# Substitutions in a minibinder against a C39 family peptidase

The target is a C39 family peptidase from Lactobacillales, possibly a single domain of it.

Target sequence: MTRLYNKYVNWHHYTLDQNEKNVISKQGWKIEGTGWYAMPNSAPNPTPAPAPSNEKVLNVPVIWQGNTMLCEGASLLEGLHYKGVATNQNLTSFVNYMPRANDNNPYHGYSGEWRYNVNGTYQGMMPDPVVKWAKNVGGNAVNITGSGTNGIKNEIRNGNPVVTWITYNYASPQFKQMPWGRAVWNGHVVLVDGFKNGAYHVVDPVFGAKWINASTYERAFNVTGMAVAVR

Starting binder sequence: DLSIEDSKVLSLAMSEEAKRRMREKLAQGGDVSERDMRRIVKSVQALFDGEEFDPDDVDTDDMDPDSLQQFMFLHRGVMQVYHEQ

All structures and effects described here come from a structural model, so they are plausible predictions that no experiment has checked.

1. The first variant combines H75M and R76I in the binder's third helix. H75 hydrogen-bonds to target Y168 and rests against both that ring and target F207, while R76 lies against target V206. The pair is expected to hurt badly, and the model finds no convincing placement for the binder. Methionine cannot reproduce the histidine's hydrogen bond, but this variant alone cannot show which substitution is responsible.

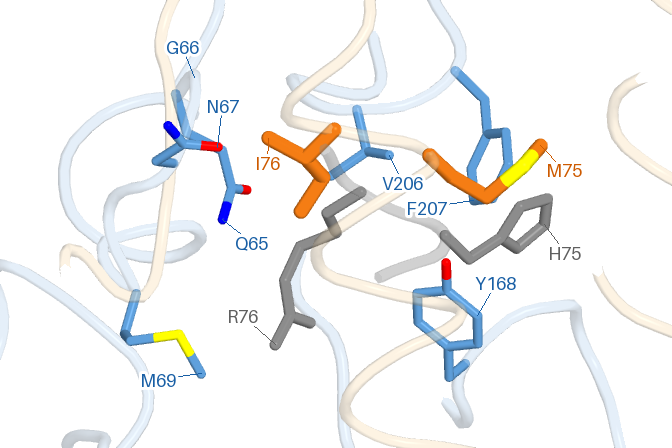
H75M and R76I near target Y168, V206 and F207, with old side chains in gray, new ones in orange and target residues in blue, as in all the close-ups. The close-ups each come from a single predicted structure, whose polar contacts are dashed; the text follows the consensus of the predictions, so the two can differ.

2. Next comes R76I alone, replacing the arginine beside target V206 and leaving binder H75 in place. This is expected to help a great deal, and the variant becomes the parent sequence. I76 still touches V206, and the binder shifts so that its F73 also meets target M69. A compact hydrocarbon side chain probably suits the valine better than a long, charged one. The result also points to H75M as the problem in the first variant.

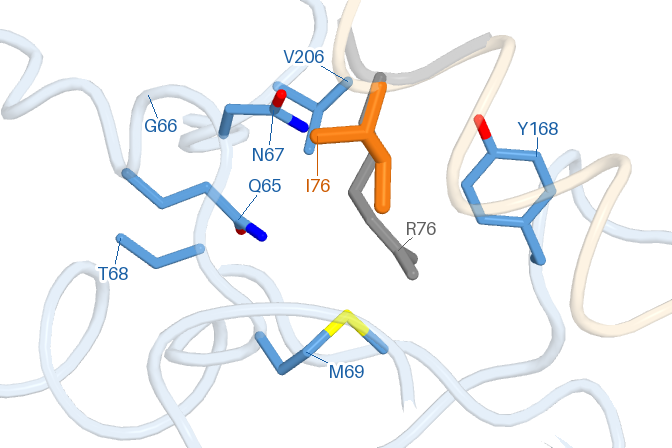
R76I with target M69, Y168 and V206.

3. P65I replaces a proline near the start of the third helix, where the binder's backbone hydrogen-bonds to target W185. The substitution is expected to hurt severely, leaving no reliable binding pose. Proline often fits well in a helix's first turn, and its rigidity may hold the backbone in position for that bond.

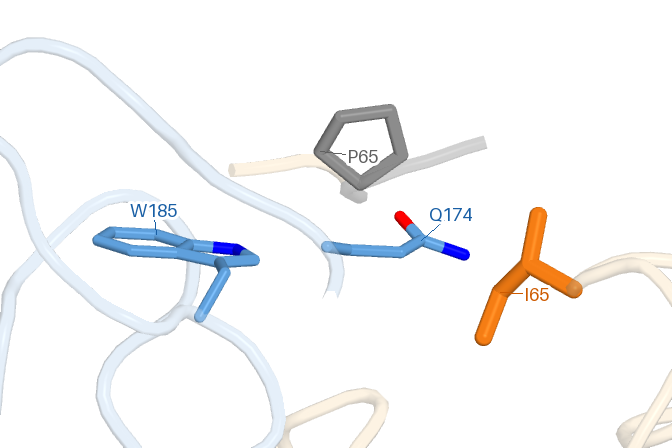
P65I beside target Q174 and W185.

4. Binder Q69 nestles against target N119 and W185 and hydrogen-bonds to the backbone of target G120 and T121. Changing it with Q69F is expected to hurt greatly, and the complex can no longer be modelled with confidence. Phenylalanine is bulkier and has no polar side-chain atoms, so it likely leaves those backbone groups without a partner.

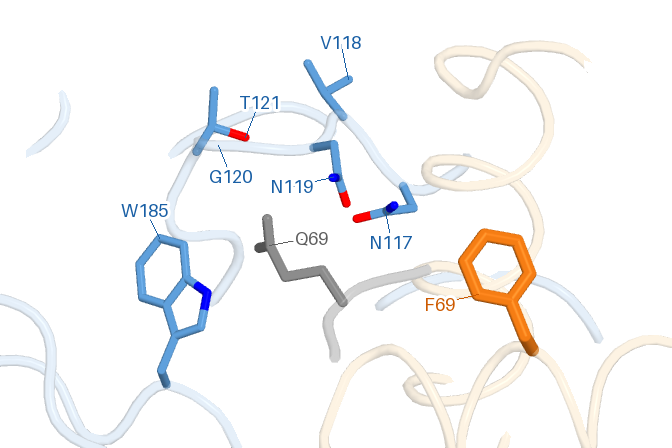
Q69F among target N119, G120, T121 and W185.

5. P55E alters the loop before the binder's third helix, where the proline touches target N6. Here the prediction is that the change hurts a lot, with no dependable pose emerging. Glutamate adds flexibility and another negative charge to an already acidic loop, either of which could be the cause.

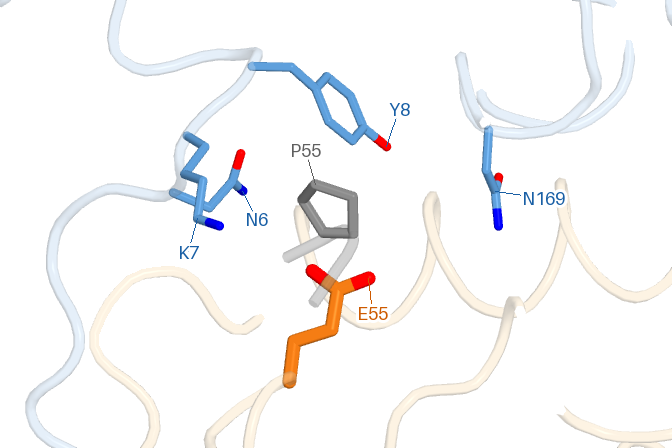
P55E near target N6, K7, Y8 and N169.

6. E52V and D54M fall in the same binder loop. E52 only grazes target L4, N6 and V9, and D54 has no consistent partner. Together they are expected to hurt heavily, and the binder's position becomes uncertain. Such sparse contacts do not explain the loss, and the two substitutions cannot be judged separately.

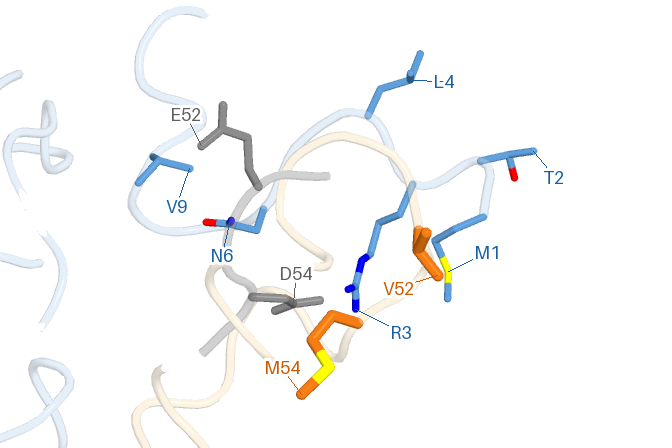
E52V and D54M near target L4, N6 and V9.

7. This variant pairs D61E, in the binder's loop, with V78L, in its third helix. D61 brushes target A171, S172 and Q174, whereas V78 makes no lasting contact. The combination is expected to hurt, though less than the earlier setbacks. The longer E61 reaches target S172 and hydrogen-bonds to it, and L78 still has no partner. However, the binder shifts and its Q70 loses contact with target N119, so the new bond may come at the expense of the fit elsewhere.

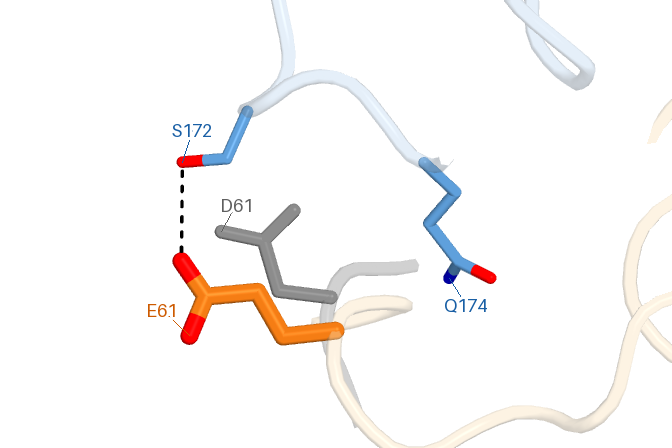
D61E with target S172 and Q174.

8. D54Q and Q69L change a binder loop residue with no regular target contact and the glutamine that bonds to the backbone of target G120 and T121. The model expects this to hurt substantially and offers no trustworthy pose. Leucine, like phenylalanine, cannot make those hydrogen bonds. That is the likeliest explanation, although D54Q may contribute.

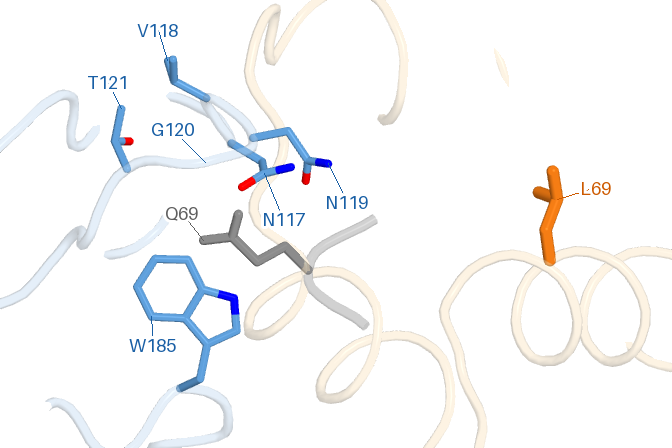
Q69L among target N119, G120, T121 and W185.

9. I76T swaps the binder isoleucine lying against target V206 for a threonine. It is expected to hurt sharply, with no clear docking position remaining. Threonine has similar branching but is smaller and carries a hydroxyl. Since isoleucine also outperforms arginine, this spot seems to reward a fully nonpolar side chain.

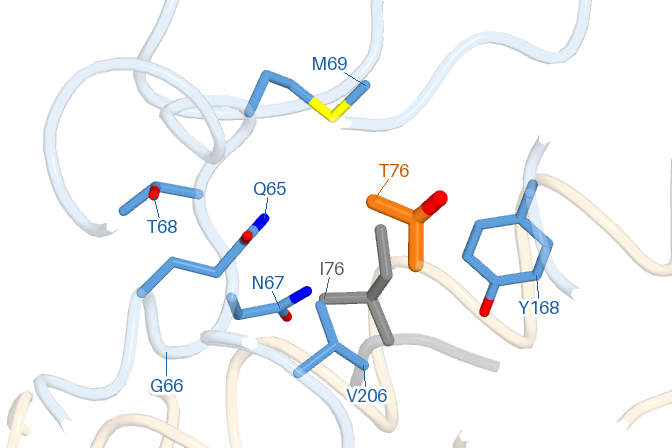
I76T with target M69, Y168 and V206.

10. E51L and L68G arrive together. E51, in the binder's loop, has no stable contact, while L68, in the third helix, presses against target Q174 and N186. The pair is expected to help considerably, and this variant becomes the parent sequence. L51 has no steady partner either, and G68 only skims Q174, but the binder adopts a different pose. Its first helix now lies along target Y116 and N117, and its F73 sits among target N67, M69, Y116 and N117. Removing the leucine side chain at 68 may give the binder room to settle this way, but neither substitution is tested alone.

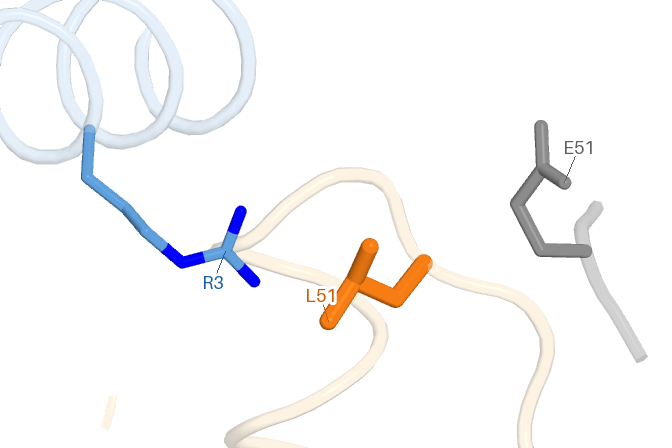
E51L near target R3.

11. F48M sits in the binder's second helix, at a position with no sustained target contact. This substitution is expected to hurt markedly. M48 gains no contact, yet the binder docks differently. The interface gives no direct explanation, though the aromatic ring may support the binder's own fold.

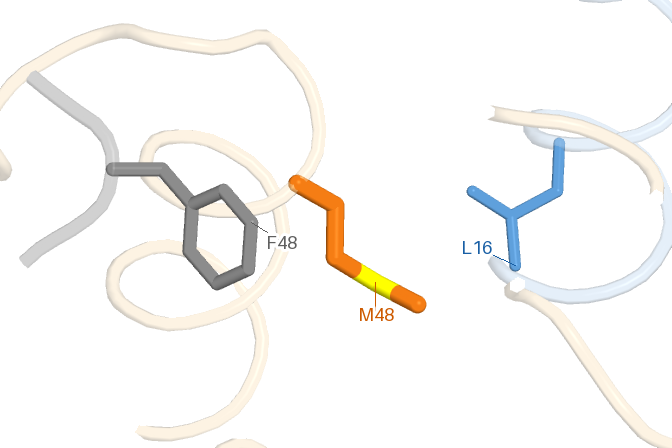
F48M near target L16.

12. H75A trims away the binder histidine that hydrogen-bonds to target Y168 and leans on Y168 and F207. The change is expected to hurt badly, and the model cannot settle on a pose. Alanine gives up both the ring and the bond. Methionine also fared poorly here despite its greater size, which suggests that filling the space is not enough.

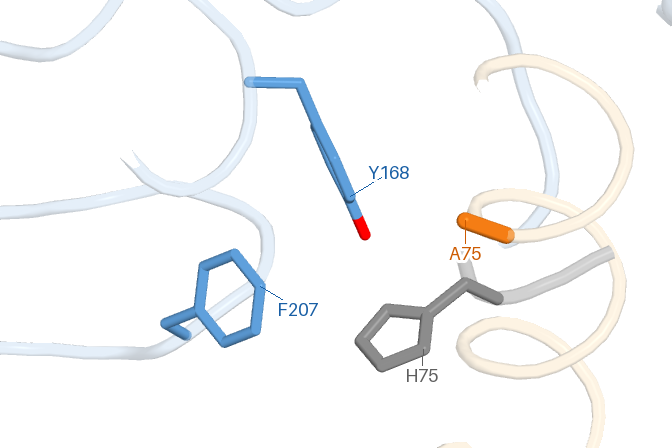
H75A beside target Y168 and F207.

13. L2I and M79I change a residue at the binder's N-terminus, which has no persistent contact, and a third-helix methionine that rests on target V206 and F207. Together they are expected to hurt greatly, and no credible pose results. Isoleucine is shorter and stiffer than methionine and may not reach across this patch, though L2I cannot be ruled out.

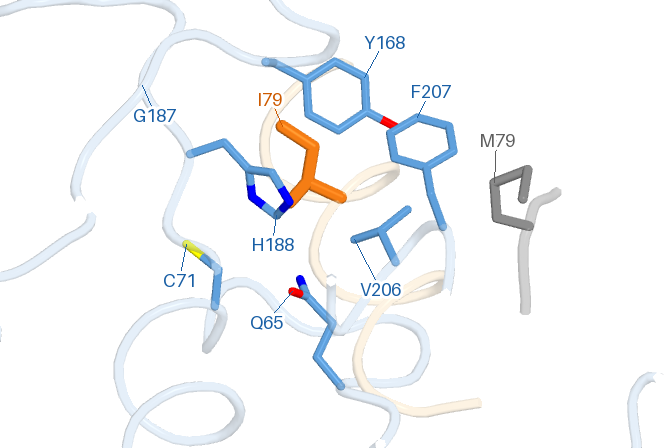
M79I near target Y168, V206 and F207.

14. Y82H replaces a tyrosine late in the binder's third helix that does not consistently touch the target. It is expected to hurt severely, leaving the binder without a well-defined position. The contacts offer no reason for this.

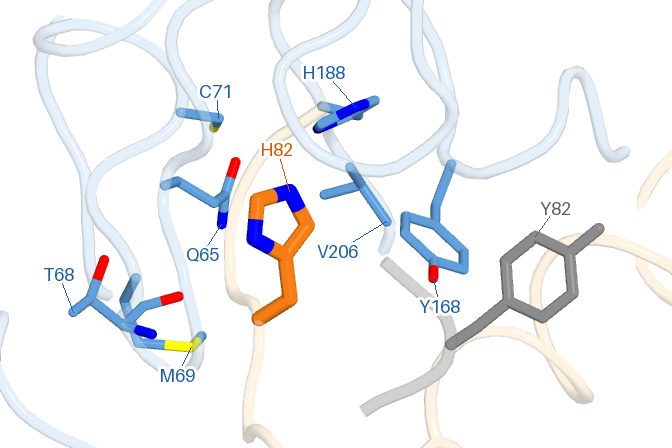
Y82H with target Q65, Y168, H188 and V206.

15. Binder H83 lies against target W64 and hydrogen-bonds to the backbone of target V206. Replacing it with H83N is expected to hurt a great deal. N83 keeps both interactions, but the overall pose changes. The contacts alone do not account for the loss, although a small amide may cover the tryptophan less well than a histidine ring does.

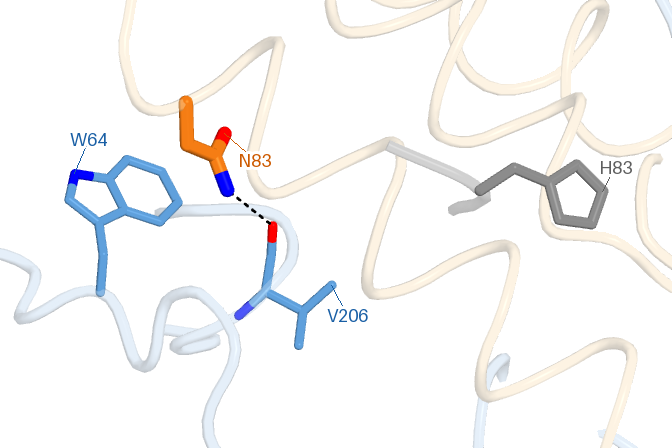
H83N with target W64 and V206.

The best design is variant 10, which carries E51L, L68G and R76I. It is predicted to be far better than the starting binder, and its interface is modelled with confidence.

Final binder sequence: DLSIEDSKVLSLAMSEEAKRRMREKLAQGGDVSERDMRRIVKSVQALFDGLEFDPDDVDTDDMDPDSGQQFMFLHIGVMQVYHEQ

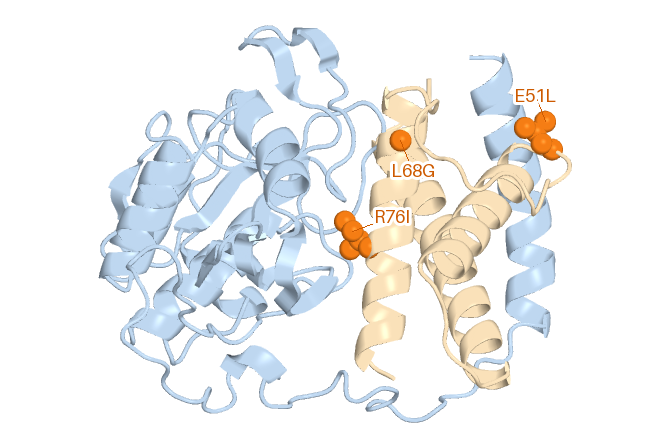
The final complex, with the target in pale blue, the binder in pale orange and the side chains that differ from the start as orange spheres.

The predictions favor a binder whose third helix carries the interface, supported by first-helix contacts with target N67, Y116 and N117. Near the start of the third helix, they favor proline at 65 against target W185 and glutamine at 69 to bond with the backbone of target G120 and T121. Further along, F73 supplies an aromatic contact, and target Y168, V206 and F207 are best served by a hydrogen-bonding histidine at 75, a nonpolar isoleucine at 76 and probably a flexible methionine at 79. Histidine is preferred at 83, beside target W64. Glycine at 68 and leucine at 51 are supported only as a pair.

The predictions argue against nonpolar replacements at binder positions 69 and 75, and against charged or small polar side chains at 76. They also discourage treating residues without steady target contacts as free to change, since replacing either F48 or Y82 in the binder is expected to hurt badly.